# Side-chain swaps in an antibody Fv against a glyoxalase-like domain-containing protein

The target, a glyoxalase-like domain-containing protein: MSEDQTRPVPADESRVRIGGVVIDANDLDLLTGFWSALLGRPVTRREPEWVSLGPDLALQLVPERRTVKNRIHLDLVADDLERASARAARLGASPVGPLHEDLWQVWQDPEGNEFCLCRS

The starting Fv: VH: EVQLLESGGGLVQPGGSLRLSCAASGFTFDIHFMSWVRQAPGKGLEWVSAISFNGSSTYYADSVKGRFTISRDNSKNTLYLQMNSLRAEDTAVYYCAKIDRETWALDFWGQGTLVTVSS VL: DIVMTQSPDSLAVSLGERATINCKSSQSLFSEFKKVDRLAWYQQKPGQPPKLLIYWASTRASGVPDRFSGSGSGTDFTLTISSLQAEDVAVYYCQQYITNVWTFGQGTKVEIK

The predicted pose of the binder on its target:
């Protein structure tokens, strides 16, 4: 098979696809402000415990705090890593650890959710 | 059993201030949003304010923005409403209400405390 | 802001007869997240605090008699009391909770005819 990552699902089976990513938030307004501004995405739906930032990203209000390292995170590609990093910091993110290979760095949003900023 | 007990109501002159309290028991307070709802004598229900689990977000009806401040102390299982610059139209019974974690409806209400703003 | 309008303002119904209360919202109350309408009905008997009857437009709260039913979707909702009892004399309120601004209708008073 020449497609190294995928093959078609047989017609008689249910197909599964990634519909989006949901970020858990303790302060929904705070994290909405951060992620909306960082990604340049408008709020497309807002409910008491749910905010959508377009069709594939949402925030969900939860009472439990993060107590351990995230086991899944977003890789965000920046056109200009230095400028994106400065902007992320102004928005309330914090770097975690070094800039790896001059290419990427782990960051935390204002509630400690981890993501990477990556050079394009 | 869920119980909500309001206190701190009374008679106050226009321009004055009052602080309402609501003692909560019978549920896990710090994972529920809480709300204040008021009812002027002979009138319908008017939502006043709501507050998030840890108090980081607060929401207000336009009629009270800038004058009322909702807060909570999760270590004491207590909800508060600081009411400043009171007006005659603020005269009402003030209810403390619990926002249900799953449905987000106001599933339990206290008995209310009367606030009268009059010269 | 979302405006909630009830009709009628008052209603007199004979014991055992059907009472019907309508509620209209200025915007859809349908939750894309929960796939239900975020509308609640409350009962307030004389001298008492309000009590939750119906949530998600049509789901009865625990302990609410089955003569109470909610229906409707989007912007148009109905509370029905299929066989009015003496203890159902109260003011009934609809309320939206699709936003962080919980808005009530003006209320409908139900009396025995």
């Amino acid at each position: 098979m020449s497609e190294d990552q995928t093959r078609p699902v047989p017609a008689d089976e249910s197909r599964v696809r990634i519909g989006g990513v949901v970020i858990d938030a303790n302060d929904l307004d705070l994290l909405t402000g951060f992620w909306s501004a960082l990604l340049g995405r408008p709020v497309t739906r807002r409910e008491p415990e749910w905010v959508s930032l377009g069709p594939d990203l949402a925030l969900q209000l939860v009472p439990e705090r993060r107590t351990v390292k995230n086991r899944i995170h977003l890789d965000l590609v920046a056109d200009d890593l230095e400028r994106a990093s400065a902007r992320a910091a102004r928005l309330g993110a914090s770097p975690v650890g070094p800039l790896h290979e001059d290419l990427w760095q782990v960051w935390q949003d204002p509630e400690g959710n981890e993501f990477c900023l990556c050079r394009s | 059993e869920v119980q909500l007990l309001e206190s701190g109501g009374g008679l106050v002159q226009p321009g004055g201030s009052l602080r309402l309290s609501c003692a909560a028991s019978g549920f896990t307070f710090d994972i529920h949003f809480m709300s204040w709802v008021r009812q002027a004598p002979g009138k319908g229900l008017e939502w006043v304010s709501a507050i998030s689990f840890n108090g980081s977000s607060t929401y207000y009806a336009d009629s009270v923005k800038g004058r009322f401040t909702i807060s909570r102390d999760n270590s004491k299982n207590t909800l508060y409403l600081q009411m400043n610059s009171l007006r005659a139209e603020d005269t009402a019974v003030y209810y403390c209400a619990k926002i249900d974690r799953e449905t987000w409806a106001l599933d339990f209400w206290g008995q209310g405390t009367l606030v009268t703003v009059s010269s | 802001d979302i405006v909630m309008t009830q009709s009628p303002d008052s209603l007199a119904v004979s014991l055992g007869e059907r009472a019907t209360i309508n509620c209209k919202s200025s915007q859809s109350l349908f939750s894309e997240f929960k796939k239900v309408d975020r509308l609640a009905w409350y009962q307030q008997k004389p001298g008492q605090p309000p009590k939750l009857l119906i949530y998600w437009a049509s789901t009865r709260a625990s302990g609410v008699p089955d003569r109470f039913s909610g229906s409707g979707s989007g912007t148009d909702f109905t509370l029905t009391i299929s066989s009015l009892q003496a203890e159902d004399v109260a003011v009934y309120y609809c309320q939206q909770y699709i936003t962080n601004v919980w808005t009530f209708g003006q209320g409908t008073k139900v009396e025995i005819k």

The target site combines strand residues Arg45, Arg46, Glu47, Trp50, Gln60 and Leu61, helical Asp29, and loop residues Asn26, Asp27, Pro48, Glu49, Val62, Pro63 and Glu64.

Binder residues carry H: or L: for the heavy or light chain, target residues have no prefix, and numbering is sequential along each chain. All structures and effects on binding are computed, not measured.

## Mutant 1

Problem: What does H:S56W do in CDR-H2?

Solution: Predicted affinity is lower than for the starting design. Serine both touches and hydrogen-bonds to Asp27, while tryptophan only touches it. A bulky ring may suit this acidic spot poorly.

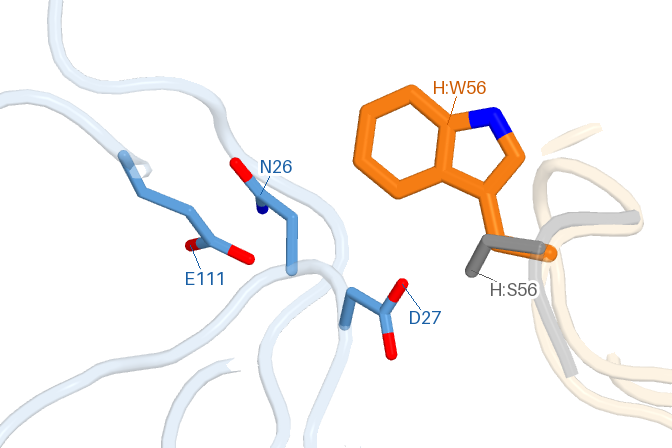
H:S56W near Asn26, Asp27 and Glu111, with the old side chain gray, the new orange and target residues blue. The close-ups each come from a single predicted structure, whose polar contacts are dashed; the description keeps to bonds found in a majority of the models.

## Mutant 2

Problem: How does H:H32Y fare in CDR-H1?

Solution: Predicted affinity is about the same, and the swap is dropped. Neither ring makes a lasting target contact, which probably explains the indifference.

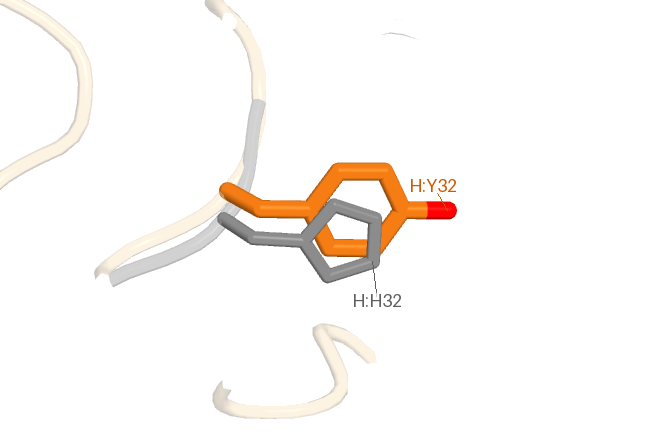
H:H32Y, with no target residue near enough to draw.

## Mutant 3

Problem: What follows from L:R38S in CDR-L1?

Solution: The prediction hardly moves, and arginine stays. Serine gives up salt bridges to Glu47 and Glu49. Possibly in compensation, L:Phe33 reaches Gln60 and H:Trp104 hydrogen-bonds to Glu49, although that bond also appears in both earlier mutants.

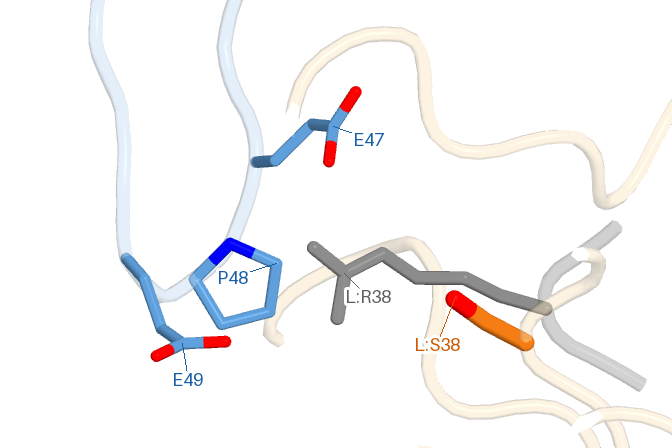
L:R38S beside Glu47, Pro48 and Glu49.

## Mutant 4

Problem: What happens when H:F53L and H:S57T in CDR-H2 join L:N100F in CDR-L3?

Solution: The result is a predicted loss. H:Leu53 keeps the phenylalanine's contact with Pro63 but loses Leu61, and H:Thr57 keeps the hydrogen bond to Asp27 but loses Asp29. L:Phe100 rests against Pro48, which asparagine only grazed, but the heavy-chain losses seem to outweigh this.

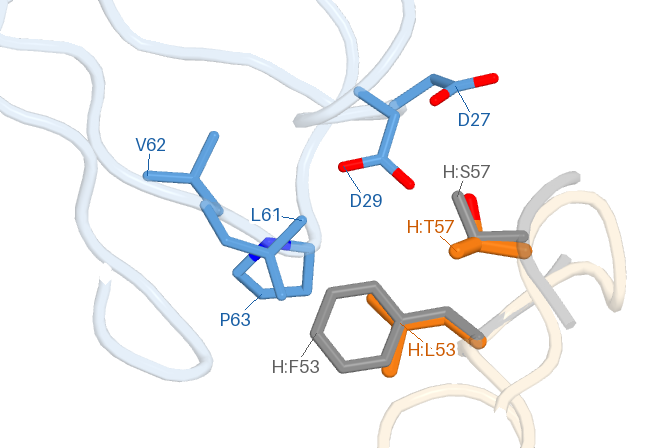
H:F53L and H:S57T near Asp27, Asp29, Leu61 and Pro63.

## Mutant 5

Problem: How do L:S31E and L:F33T fare together in CDR-L1?

Solution: The mutant is far less likely to bind, by the model, and cannot be placed reliably. Previously, L:Ser31 and the L:Phe33 backbone hydrogen-bond to Glu47, while the ring lies against Glu49 and Trp50. Charge repulsion and the missing ring are both plausible causes.

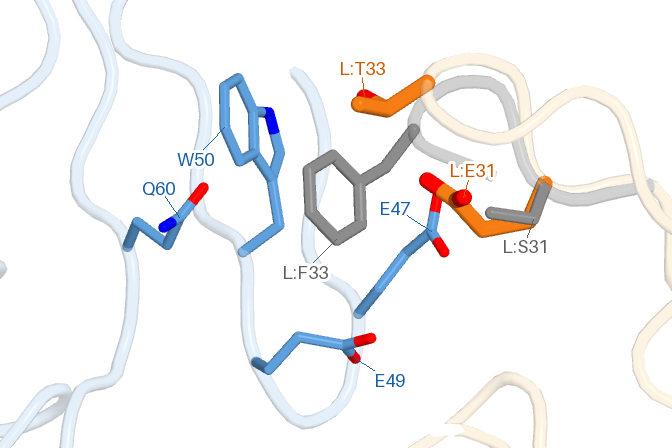
L:S31E and L:F33T overlaid on the earlier design's pose, near Glu47, Glu49 and Trp50.

## Mutant 6

Problem: What is the effect of L:E32Y in CDR-L1?

Solution: Predicted affinity holds level, so glutamate stays. Both residues lean on Arg45 and make a backbone hydrogen bond to Glu47, contacts that apparently need no negative charge.

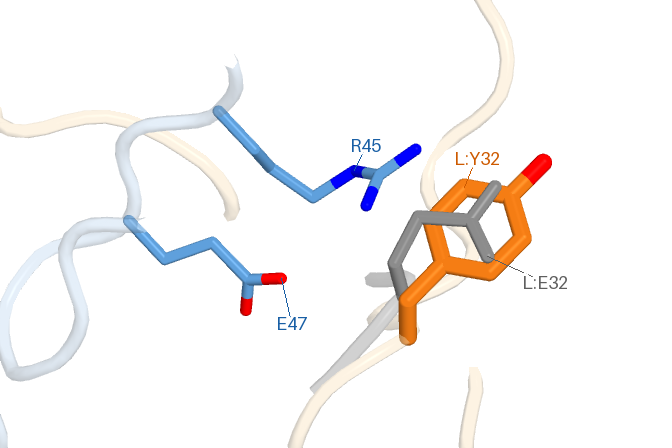
L:E32Y beside Arg45 and Glu47.

## Mutant 7

Problem: What comes of H:F53S and H:S57G in CDR-H2 with L:S31A in CDR-L1?

Solution: A large predicted loss follows, with no trustworthy binding geometry. The swaps remove the ring covering Leu61 and Pro63, the heavy-chain hydroxyl serving Asp27 and Asp29, and the light-chain hydroxyl serving Glu47. Their individual costs cannot be separated.

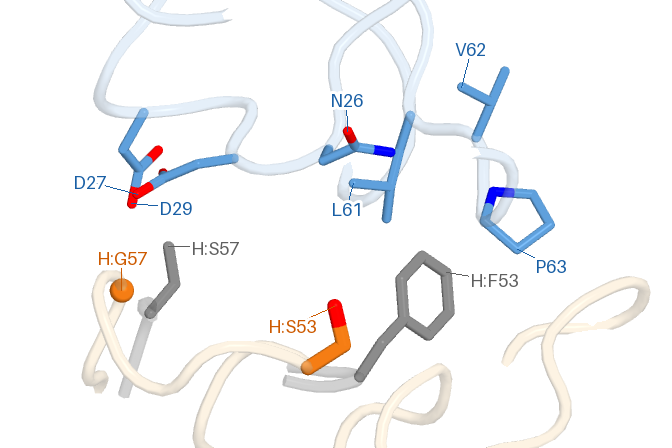
H:F53S and H:S57G near Asp27, Asp29, Leu61 and Pro63.

## Mutant 8

Problem: How does the Fv respond to H:F33Y in CDR-H1 plus H:S56D and H:Y59E in CDR-H2?

Solution: Predicted affinity is far lower, and the complex is too uncertain to read new contacts. Acids replace the hydrogen-bond partners of Asp27 and Asp29, suggesting repulsion. Adding a hydroxyl to the ring against Leu61 may also contribute.

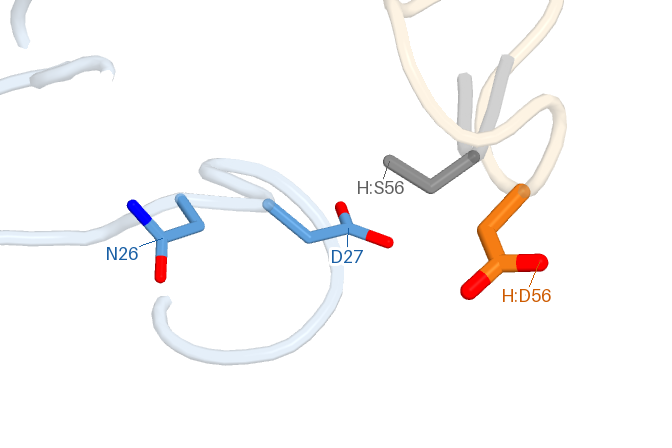
H:S56D beside Asn26 and Asp27.

## Mutant 9

Problem: What do L:R38K in CDR-L1 and L:W102Y in CDR-L3 do together?

Solution: They give a predicted gain, and this mutant becomes the running best. Lysine preserves the salt bridges to Glu47 and Glu49, and tyrosine brushes Pro48 where tryptophan had no stable contact. Meanwhile, L:Glu32 trades its backbone bond to Glu47 for a salt bridge with Arg45. The loops may fit better, but neither swap can be credited alone.

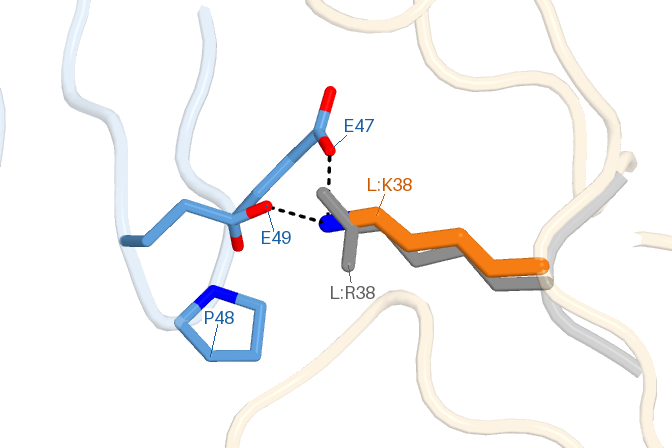
L:R38K beside Glu47, Pro48 and Glu49.

## Mutant 10

Problem: What does H:W104N do in CDR-H3?

Solution: Predicted affinity falls below that of the running best. Tryptophan spans Pro48, Glu49 and Leu61, whereas asparagine only skims Glu49, so lost packing is a likely cause. CDR-H2 also changes partners: H:Asn54 gains a hydrogen bond to the Asn26 backbone, while H:Ser56 and H:Tyr59 lose theirs to Asp27 and Asp29.

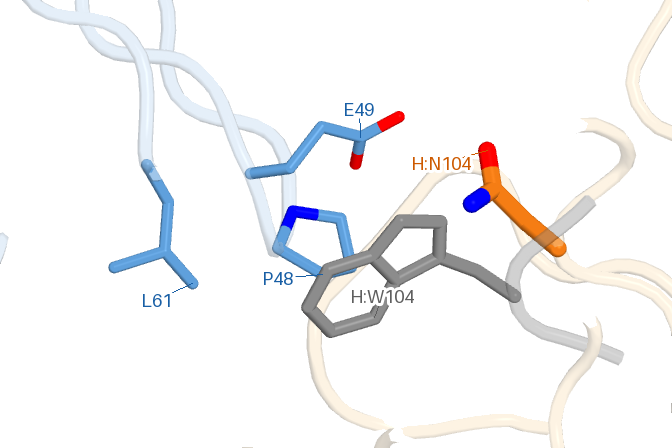
H:W104N near Pro48, Glu49 and Leu61.

## Mutant 11

Problem: How do H:F53Y and H:S57A fare in CDR-H2?

Solution: By the model, this mutant is less likely to bind. Tyrosine retains Leu61 and Pro63 and adds Val62, but alanine forfeits the hydrogen bonds to Asp27 and Asp29. The missing serine hydroxyl is the likelier cause, though it is not tested alone.

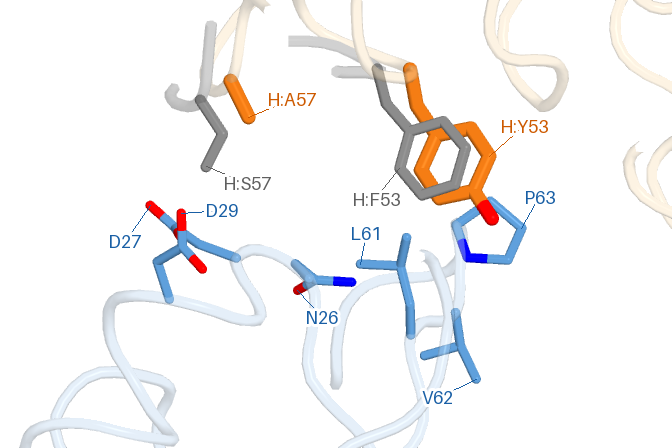
H:F53Y and H:S57A near Asp27, Asp29, Leu61, Val62 and Pro63.

## Mutant 12

Problem: What follows from H:F33T in CDR-H1?

Solution: Predicted affinity is higher, and the swap joins the running best. Threonine abandons the phenylalanine's contact with Leu61, so its own contacts do not explain this. Elsewhere, H:Phe53 reaches Asn26 and H:Asn54 hydrogen-bonds to that residue's backbone, while H:Ser56 loses its bond to Asp27 and L:Asn100 eases off Pro48. The smaller side chain may let CDR-H2 settle more favorably.

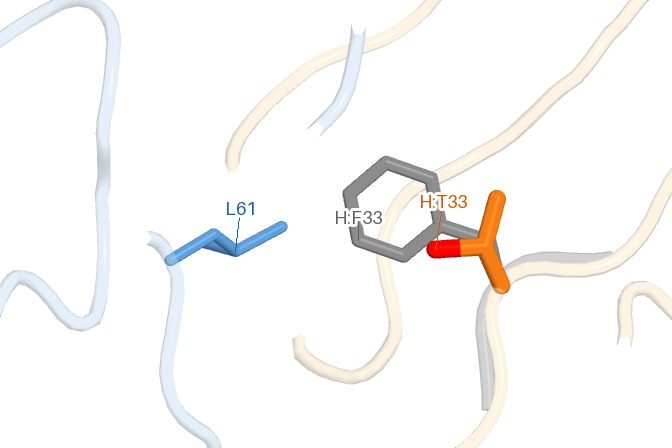
H:F33T near Leu61.

## Mutant 13

Problem: What happens with H:S56K in CDR-H2, L:F33K in CDR-L1 and L:T99W in CDR-L3?

Solution: The predicted loss is large. H:Lys56 touches Asp27 as serine did, forming no salt bridge. L:Lys33 keeps Trp50 but loses Glu49, and L:Trp99 adds only a faint touch on Arg46 to that on Pro48. Arg45 loses its packing with L:Glu32 but gains a backbone hydrogen bond from L:Phe30. Disturbed CDR-L1 packing may be partly responsible.

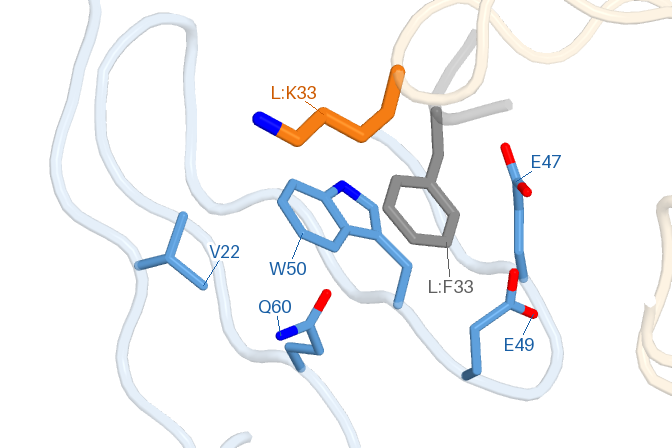
L:F33K near Glu47, Glu49, Trp50 and Gln60.

## Mutant 14

Problem: What comes of H:S52T in CDR-H2, H:T103S in CDR-H3 and L:N100W in CDR-L3?

Solution: A predicted gain carries all three into the running best. L:Trp100 sits against Pro48, where asparagine only grazed Arg46, Glu47 and Pro48. H:Thr52 newly brushes Leu61, and position H:103 has no regular contact before or after. The broad ring on proline is a plausible explanation, but no mutant isolates it.

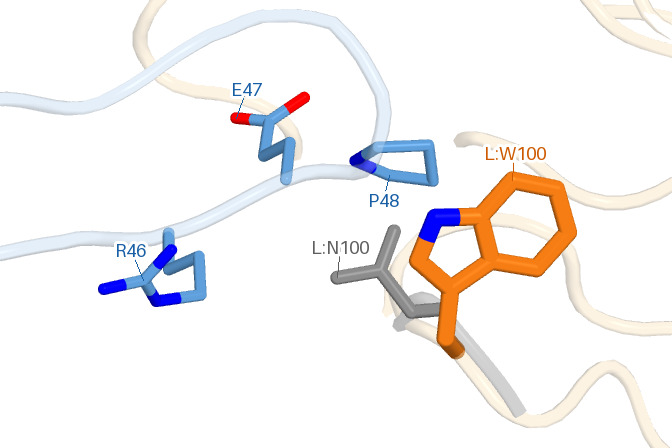
L:N100W beside Arg46, Glu47 and Pro48.

## Mutant 15

Problem: How do H:R101G in CDR-H3, L:E32F in CDR-L1 and L:I98L in CDR-L3 fare?

Solution: Predicted affinity is essentially unchanged, and the running best stands. H:Arg101 by now only skims Pro63 and Glu64, so glycine probably sacrifices little. L:Phe32 and L:Leu98 preserve the packing against Arg45 and Glu47, respectively.

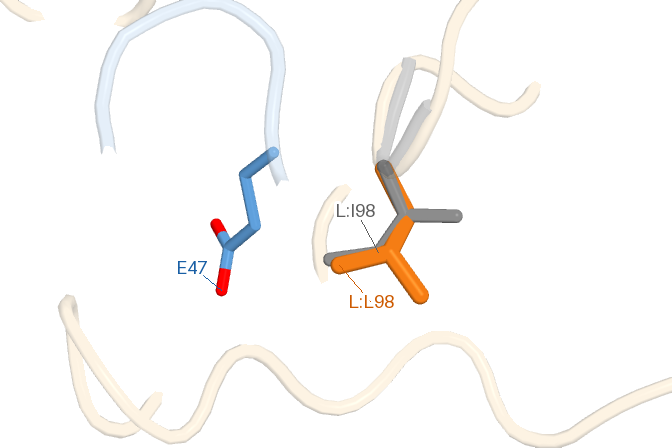
L:I98L beside Glu47.

## Mutant 16

Problem: What is the effect of L:F33M in CDR-L1 with L:Y102K in CDR-L3?

Solution: Predicted affinity is lower, so neither swap is kept. Methionine holds Trp50 but loses Glu49, as lysine did there, while L:Lys102 brushes Pro48 much like tyrosine. This points tentatively to the missing L:Phe33 ring.

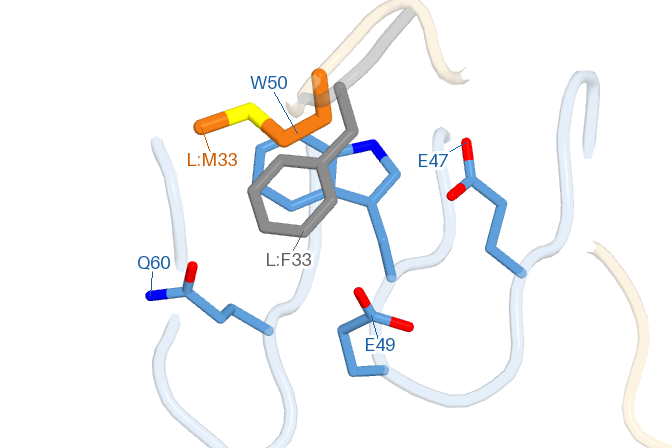
L:F33M near Glu47, Glu49, Trp50 and Gln60.

## The resulting design

Mutant 14 is the overall best, with far higher predicted affinity than the start and a confidently modelled interface. It carries H:F33T, H:S52T, H:T103S, L:R38K, L:N100W and L:W102Y.

Its sequence: VH: EVQLLESGGGLVQPGGSLRLSCAASGFTFDIHTMSWVRQAPGKGLEWVSAITFNGSSTYYADSVKGRFTISRDNSKNTLYLQMNSLRAEDTAVYYCAKIDRESWALDFWGQGTLVTVSS VL: DIVMTQSPDSLAVSLGERATINCKSSQSLFSEFKKVDKLAWYQQKPGQPPKLLIYWASTRASGVPDRFSGSGSGTDFTLTISSLQAEDVAVYYCQQYITWVYTFGQGTKVEIK

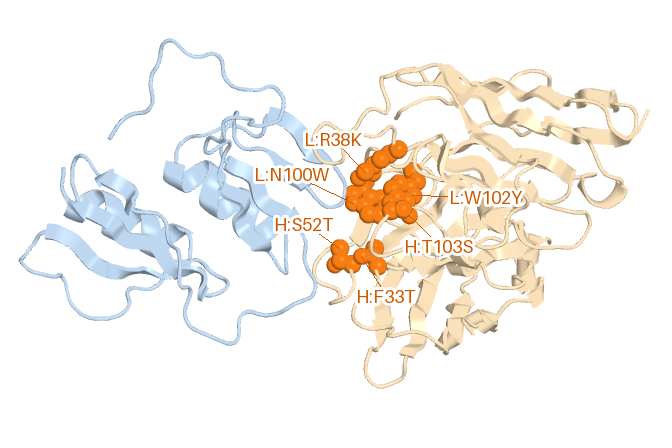
The whole complex, with the target pale blue, the binder pale orange and side chains that differ from the start as orange spheres.

## What this target wants

The predictions favor aromatic packing across the site: H:Phe53 over Asn26 and Leu61 through Pro63, H:Trp104 over Pro48, Glu49 and Leu61, L:Phe33 against Glu49 and Trp50, and L:Trp100 on Pro48. Only H:Trp104 is tested alone. At H:33, however, threonine is preferred to phenylalanine.

For the target's acids, they favor hydroxyls and a well-placed positive charge: H:Ser57 and H:Tyr59 at Asp29, L:Ser31 at Glu47, and L:Lys38 between Glu47 and Glu49, although serine is tolerated at L:38. Positions H:32, H:101, L:32 and L:98 accept the swaps tried.

The predictions argue against placing acids opposite Asp27, Asp29 or Glu47, adding bulk at H:56, removing the hydrogen-bonding serines at H:57 and L:31, or giving up the rings at H:53, H:104 and L:33.